A nanobody against a Paracoccus thioesterase superfamily protein

The surface covered here, on a thioesterase superfamily protein from Paracoccus, is made of β-strands, the end of a helix and the loops next to them. It mixes acidic, basic and hydrophobic side chains. The binder is a nanobody, a single antibody domain whose framework carries the loops CDR1, CDR2 and CDR3. All structures and outcomes below are predictions from a structural model, plausible but not checked by experiment.

Target sequence: MTDPTSRDTLEQNWQPIARPGFNELIGPIEFRDDPDGIRFRFLAEAKHRNSRGVVHGGMLMSFADTALGTTIRKGRASRVQATVQLELHFVRPAPMDGFIEMHCRIIRETRNLAFADGDILADGEIVAMARGVWKVLVSKSD

Starting nanobody: QVQLQESGGGLVQPGGSLRLSCAASGTIFSSNSMGWYRQAPGKERELVASIYGDDSTDYAESVEGRFTISRDNVKNTLYLQMNSLKPEDTAMYYCRDKRTGSWGQGTQVTVSS

Predicted starting complex, target first:
Amino acid sequence: MTDPTSRDTLEQNWQPIARPGFNELIGPIEFRDDPDGIRFRFLAEAKHRNSRGVVHGGMLMSFADTALGTTIRKGRASRVQATVQLELHFVRPAPMDGFIEMHCRIIRETRNLAFADGDILADGEIVAMARGVWKVLVSKSD
Amino acid sequence: QVQLQESGGGLVQPGGSLRLSCAASGTIFSSNSMGWYRQAPGKERELVASIYGDDSTDYAESVEGRFTISRDNVKNTLYLQMNSLKPEDTAMYYCRDKRTGSWGQGTQVTVSS
């Protein structure tokens, strides 16, 4: 039986983030649970392109918000959260017609706050760096 | 790179108890958010318990009141005390360092008569 964590199996286990509305419009954004973390990607298509022929900075920001937010939600019992702050540094043009990927890290969490960052990559090179803060709403505690 | 190794799983009767351990190496342990997750065959991996950087804790509704997450910063070890075990708690249990995203290899817990 094939080990479900083998490289060939992991390449086949990308799953869409099934959220209606904005993320559906800009997606599909996909995730995969790897042994060393959750990976995210989207295929850069014509709808993502800015006037200069590369991926729009707003798309990279939306991608980062979704990826970091999903990483935080998957690690908590409460799934009610809101973005408080998100910043990106755009360091290289993100090319079209390939997958744009993100590696996400939780820097620190408390009961009501999460701090997270991650690098956005194209073909193994960093195209943007993202960092942000989320407020987590906790259901009543006993 | 963080390396995580779970232990303490096994076969136990309903109503019994187990204590899982997760030994961590290679990173600053005491400030990281850590979690226990479980995966039953054919199901998605689910969060069981979290301990945050301020040492506050959260639990999945299905285990609250029965399970307790804790850690020993001297031994760099995360624990899950599981009491009043039920057959539906049967799963492979994994620890995770949320800062790095690293997972352990898992330890099997089987609750059966």
């Amino acid at each position: 039986m094939t080990d479900p964590t083998s490289r060939d199996t992991l390449e086949q286990n990308w799953q869409p983030i099934a959220r209606p509305g904005f993320n559906e419009l800009i997606g599909p954004i996909e995730f995969r649970d790897d042994p060393d973390g959750i990976r995210f990607r989207f295929l850069a298509e014509a709808k993502h392109r800015n006037s200069r022929g590369v991926v729009h900075g707003g798309m990279l920001m939306s991608f980062a918000d979704t990826a970091l937010g999903t990483t935080i939600r998957k690690g908590r019992a409460s799934r009610v959260q809101a973005t408080v702050q998100l910043e990106l540094h755009f360091v290289r043009p993100a090319p079209m017609d390939g997958f744009i990927e993100m590696h996400c890290r939780i820097i620190r969490e408390t009961r009501n706050l999460a701090f997270a960052d991650g690098d956005i990559l194209a073909d193994g090179e960093i195209v943007a760096m993202a960092r942000g803060v989320w407020k987590v709403l906790v259901s009543k505690s006993d | 790179q963080v390396q995580l190794q779970e232990s303490g799983g096994g076969l136990v009767q309903p109503g019994g108890s187990l204590r899982l351990s997760c030994a961590a190496s290679g990173t600053i342990f005491s400030s990281n958010s850590m979690g226990w997750y479980r995966q039953a065959p054919g199901k998605e991996r689910e969060l069981v318990a979290s301990i945050y950087g301020d040492d506050s804790t959260d639990y999945a509704e299905s285990v609250e009141g029965r399970f307790t997450i804790s850690r020993d910063n001297v031994k760099n070890t995360l624990y899950l005390q599981m009491n009043s075990l039920k057959p539906e708690d049967t799963a492979m249990y994994y620890c995770r360092d949320k800062r790095t995203g690293s997972w352990g290899q898992g330890t099997q817990v089987t609750v059966s008569s």

Residues are numbered sequentially along each chain, not by an antibody scheme. Each candidate makes one change to the reference, the best design up to that point, and is compared with it.

Candidate 1. The change is K to R at position 98, in CDR3. The model cannot place the starting nanobody reliably, so the lysine has no contacts to describe. The candidate is expected to be a much stronger binder and becomes the reference. R98 forms a salt bridge with target E109, hydrogen bonds to the backbone of I72 and K74, and rests against I106, though it also lies near the target's positive R76. Arginine's flat guanidinium group can donate hydrogen bonds in several directions, which probably lets it tie these parts of the target together better than lysine can.

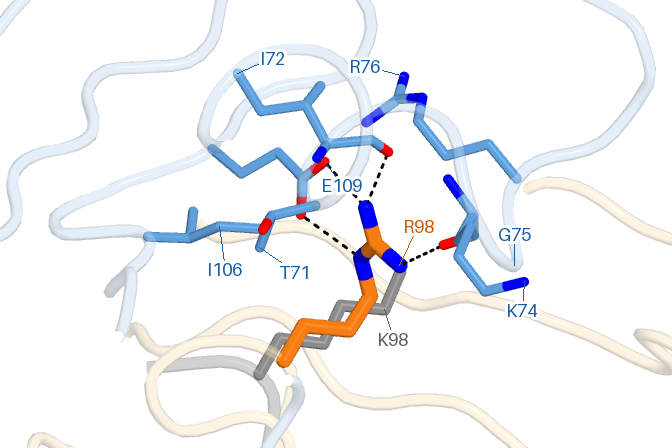
K to R at position 98 among target I72, K74, R76, I106 and E109, with the old side chain gray, the new one orange and target residues blue. The close-ups each come from a single predicted structure, whose polar contacts are dashed; some don't hold up in repeat predictions, and the text doesn't count them.

Candidate 2. In CDR2, D to Y at position 54 replaces an aspartate lying against target T110. By the score, the result is far inferior, and no reliable pose emerges. Target R108 and R111 are nearby, so a small acid may suit this spot better than a large neutral ring.

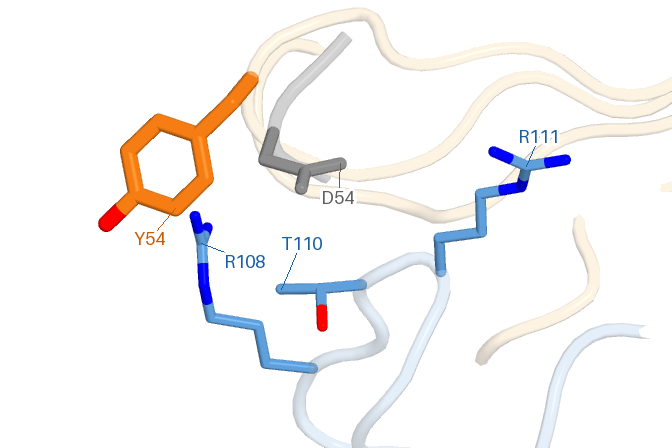
D to Y at position 54, laid onto the reference pose near target R108, T110 and R111.

Candidate 3. S to A at position 33 alters a CDR1 serine that touches target E109 and hydrogen bonds to both its side chain and its backbone. A weaker binder is expected. Alanine still touches E109, and binder R98 now packs against it too, but the serine's hydrogen bonds are gone. The missing hydroxyl is the likely cause, since a methyl group offers a carboxylate no polar partner.

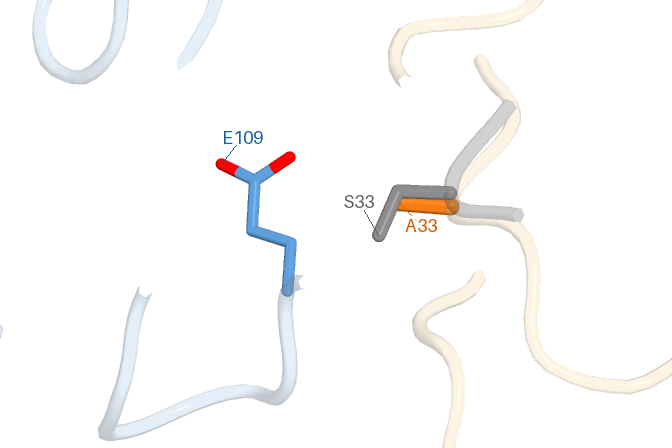
S to A at position 33, beside target E109.

Candidate 4. R to N at position 98 replaces the arginine that links target E109, I106 and the backbone of I72 and K74. The candidate is expected to be a far weaker binder, and the model finds no dependable placement for it. Asparagine can donate hydrogen bonds, but it is neutral and presumably too short to span these partners.

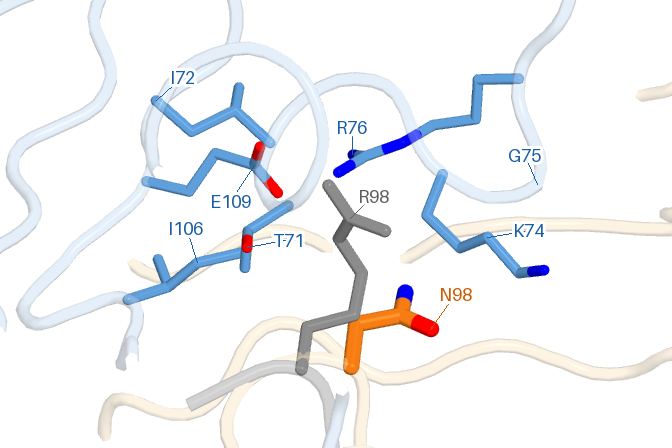
R to N at position 98, with target I72, K74, I106 and E109.

Candidate 5. Binder Y52, in CDR2, lies against target R76, E109, T110 and R111, and the change is Y to D at position 52. This candidate is greatly inferior by the score and has no settled pose. An acid might seem a good match for the arginines, but it gives up the ring's broad surface and brings negative charge toward E109. Either could account for the loss.

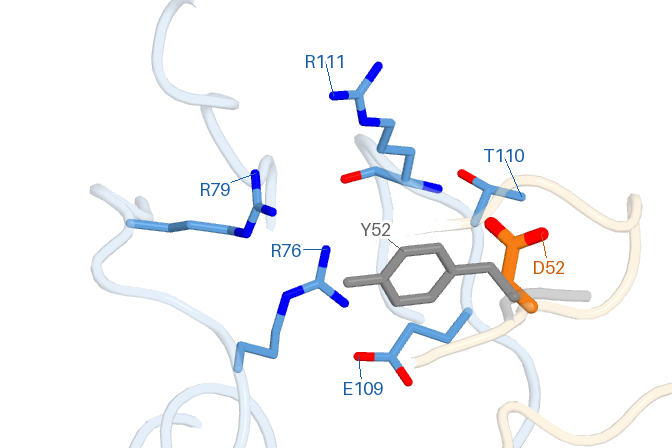
Y to D at position 52, laid onto the reference pose near target R76, E109, T110 and R111.

Candidate 6. R to L at position 98 puts a hydrocarbon in place of the arginine that touches target I106 and bonds to E109, I72 and K74. The expectation is a much weaker binder, again without a trustworthy pose. Leucine could in principle pack against I106, but it can form neither the salt bridge nor the side-chain hydrogen bonds. Together with lysine and asparagine, it suggests that this site needs arginine's combination of reach, charge and multiple donors.

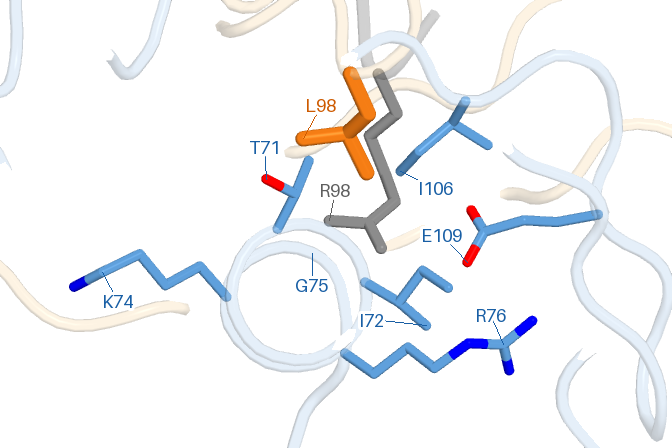
R to L at position 98, with target I72, K74, I106 and E109.

Candidate 7. D to Y at position 58 exchanges a CDR2 aspartate that forms a salt bridge with target R111. The score rates the candidate far inferior, and its position on the target is uncertain. Losing negative charge beside a basic patch may be responsible, or the ring may not fit. This change cannot separate the two.

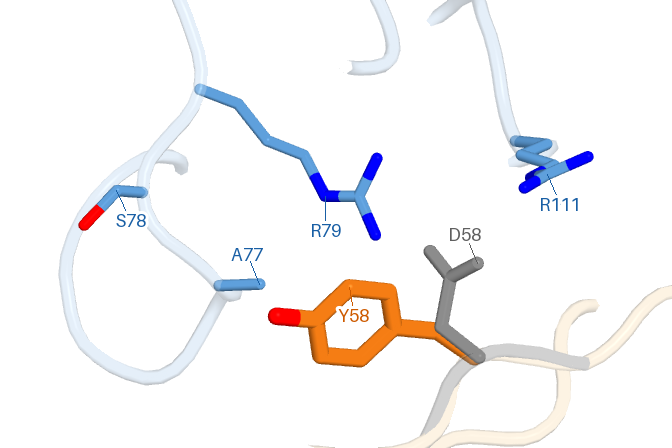
D to Y at position 58, laid onto the reference pose near target A77, R79 and R111.

Candidate 8. Binder R99, in CDR3, sits close to the like charge of target R105. With R to Q at position 99, the candidate is about level with the reference by the score and is not carried forward. Glutamine packs against target I106 and I107 and hydrogen bonds to the backbone of I107. Swapping an apparent repulsion for new contacts looks helpful, and the contacts do not explain why it brings no gain.

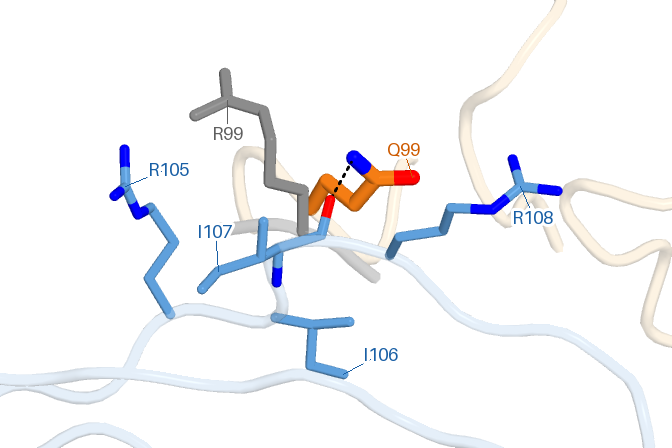
R to Q at position 99, alongside target R105, I106 and I107.

Candidate 9. G to S at position 53 adds a side chain to a CDR2 glycine whose backbone hydrogen bonds to that of target E109. This candidate is expected to be a stronger binder, and it takes over as the reference. Serine keeps that bond, adds another to the E109 backbone and touches target R108. Elsewhere, binder R96 gains a salt bridge and W103 a hydrogen bond with target D33, while the backbone of binder T100 bonds to target H103. The small hydroxyl probably secures CDR2 against the strand, although the distant contacts may also contribute.

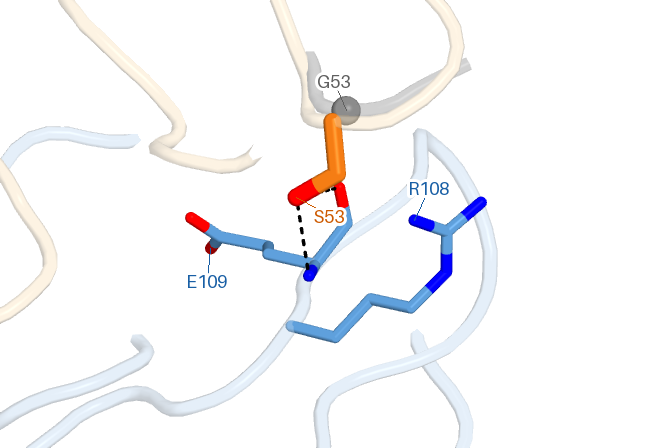
G to S at position 53, next to target R108 and E109.

Candidate 10. The change is R to W at position 99, where the arginine lies near target R105 and now shares a backbone hydrogen bond with I106. The candidate comes out inferior by the score. Tryptophan preserves the backbone bond and packs against target R105 and I107, so the contacts give no clear reason. The position may prefer a flexible polar side chain to a rigid ring.

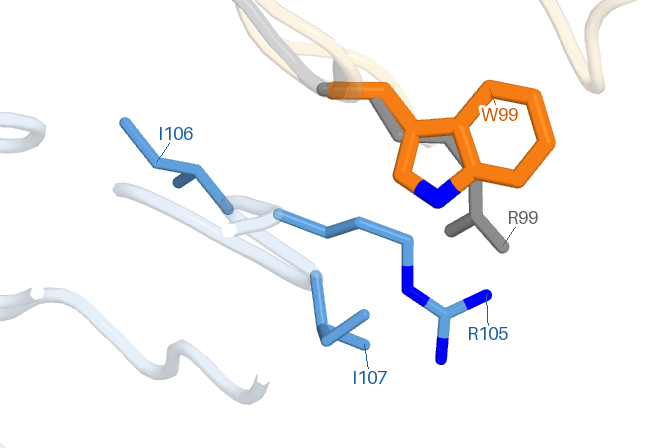
R to W at position 99, alongside target R105, I106 and I107.

Candidate 11. S to N at position 50 lengthens a CDR2 residue that only grazes target G75. The result is superior by the score and becomes the reference. Asparagine hydrogen bonds to the G75 backbone, and the backbone of binder T57 gains a bond to target R111, although binder R96 loses its salt bridge with target D33. The amide likely spans a gap that serine is too short to cross.

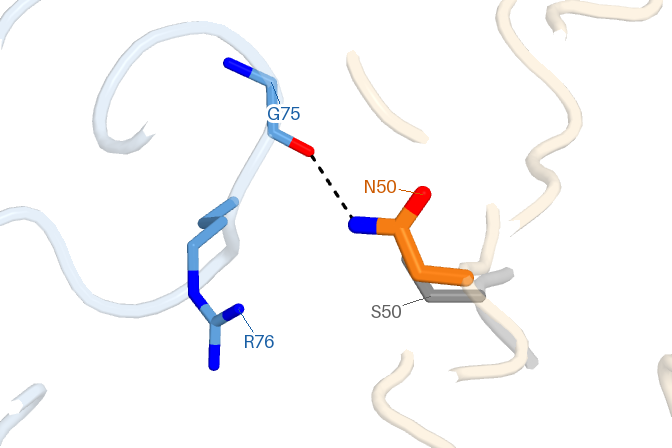
N replacing S at position 50, near target G75 and R76.

Candidate 12. R to I at position 99 again replaces the arginine that neighbors target R105 and pairs its backbone with I106. Here a weaker binder is expected. Isoleucine touches I106, but the backbone bond disappears. Binder R98 also loses contact with I106, and binder W103 loses its hydrogen bonds to target D33 and P35. Gains by binder S33 at target E109 and binder D58 at target A77 apparently do not compensate. The branched side chain may shift CDR3, and both hydrophobic replacements here fare less well than polar glutamine does.

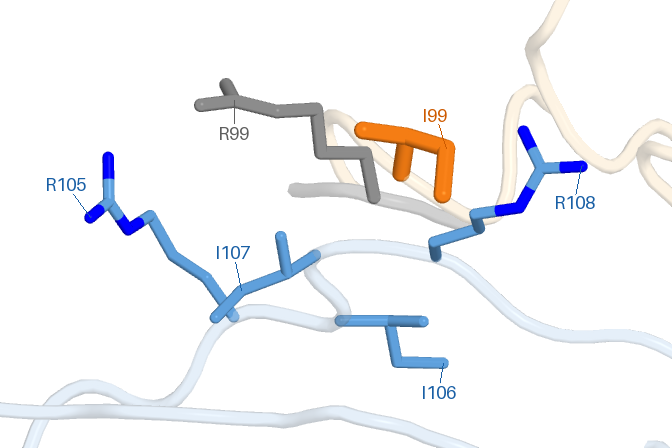
R to I at position 99, alongside target R105, I106 and I107.

Candidate 13. Binder G101, in CDR3, just brushes the target turn from D34 to G37. G to Y at position 101 gives a candidate expected to be a far weaker binder. Tyrosine hydrogen bonds to target D33 and packs against D36, G37 and I38, and a few contacts appear elsewhere. However, binder R98 and R99 both lose their hold on target I106. The ring probably makes room for itself by displacing CDR3 from the strand, a reminder to judge new contacts alongside those they cost.

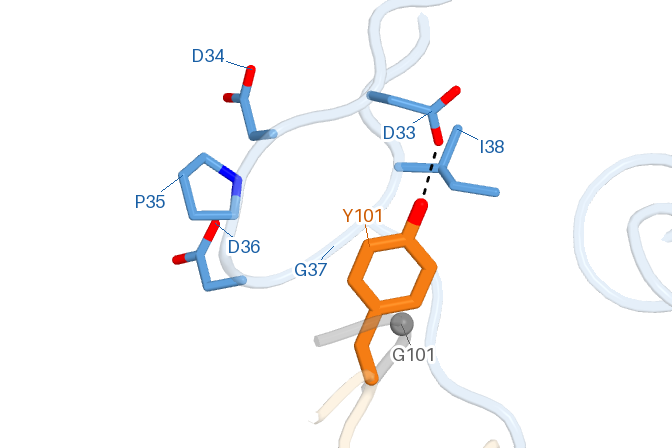
G to Y at position 101, by target D33, D36, G37 and I38.

Candidate 14. S to R at position 56 replaces a small CDR2 residue resting against target R111. By the score it is much inferior, with no convincing pose. A long positive side chain beside a target arginine plausibly causes both repulsion and crowding.

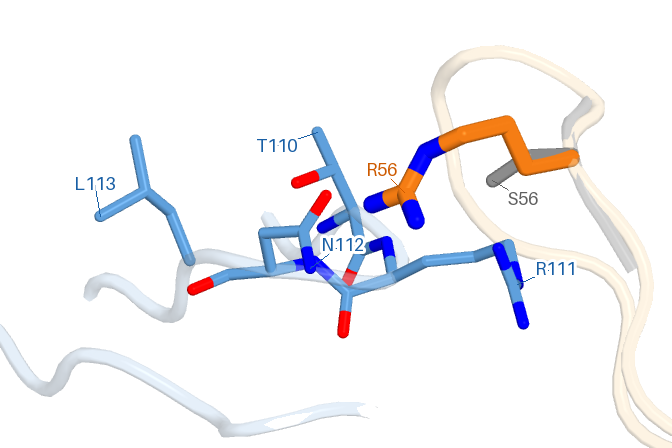
S to R at position 56, laid onto the reference pose near target T110, R111 and N112.

Candidate 15. The change is R to H at position 96, a CDR3 residue in only marginal contact with target D33, I38 and K74. The candidate is expected to be a weaker binder. Histidine makes no persistent contact, and binder W103 loses its bond to target D33 and its packing on P35, while binder Y52 and D58 engage target R79. The arginine may help keep this edge of the interface seated despite touching little itself.

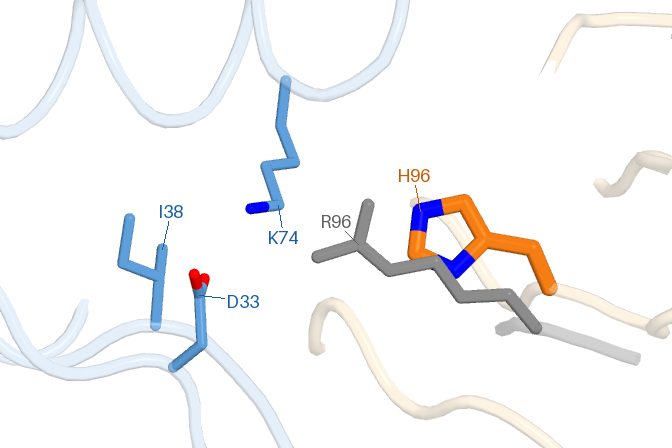
R to H at position 96, near target D33, I38 and K74.

Candidate 16. D to E at position 58 extends the acid that packs against target R111 and forms a salt bridge with it. The candidate is expected to be about as strong a binder as the reference, which stays in place. Glutamate leaves R111, hydrogen bonds to the backbone of target A77 and S78, and packs on A77. The salt bridge thus seems replaceable, provided the new side chain finds other polar partners, as this acid does and tyrosine may not.

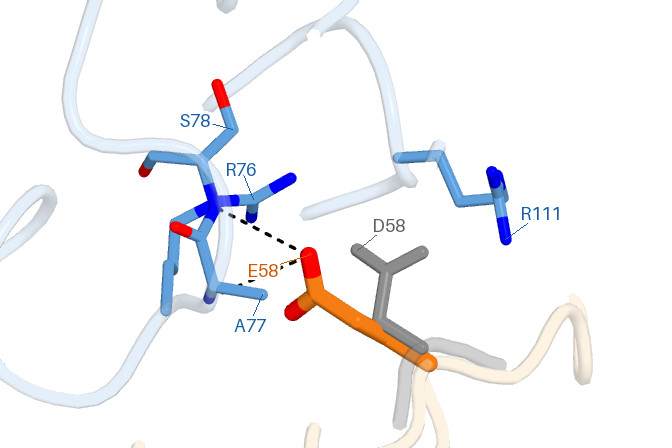
D to E at position 58, among target A77, S78 and R111.

The best design overall is candidate 11, which combines K to R at position 98, G to S at position 53 and S to N at position 50. It is expected to be a much stronger binder than the starting nanobody, and the model places it with confidence.

Final nanobody: QVQLQESGGGLVQPGGSLRLSCAASGTIFSSNSMGWYRQAPGKERELVANIYSDDSTDYAESVEGRFTISRDNVKNTLYLQMNSLKPEDTAMYYCRDRRTGSWGQGTQVTVSS

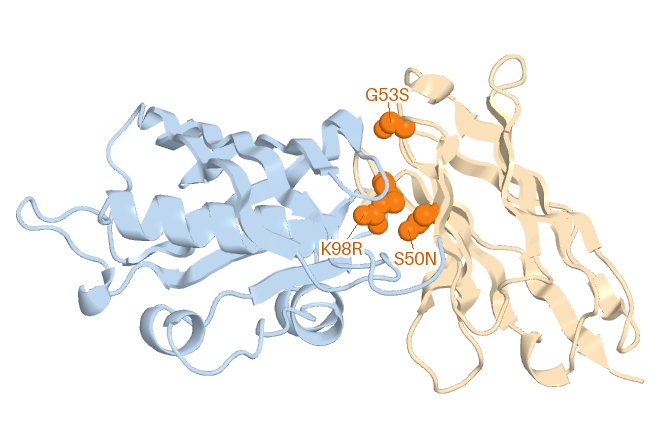
The whole final complex, with the target pale blue, the binder pale orange and the side chains that differ from the start as orange spheres.

The predictions favor a binder organized around target E109 and the exposed backbone nearby. Arginine at binder position 98 pairs with E109 and reaches the backbone of I72 and K74, and no other residue tried there gives a reliable pose. Serines at binder positions 33 and 53 add hydrogen bonds to E109, while asparagine at 50 reaches the backbone of target G75. Tyrosine at 52 supplies a broad packing surface. The binder's framework also takes part, with Y37 and L47 against the target loop from G75 to A77, and W103 at target D33 and P35, though these positions are not varied.

Along the basic patch around target R111, the predictions favor aspartate at binder position 54, a small serine at 56 and either acid at 58. In CDR3 they favor arginine at 96, a flexible polar residue at 99 and glycine at 101. They argue against bulky rings at 54, 58 and 101, hydrophobic residues at 99, an acid at 52 and arginine at 56.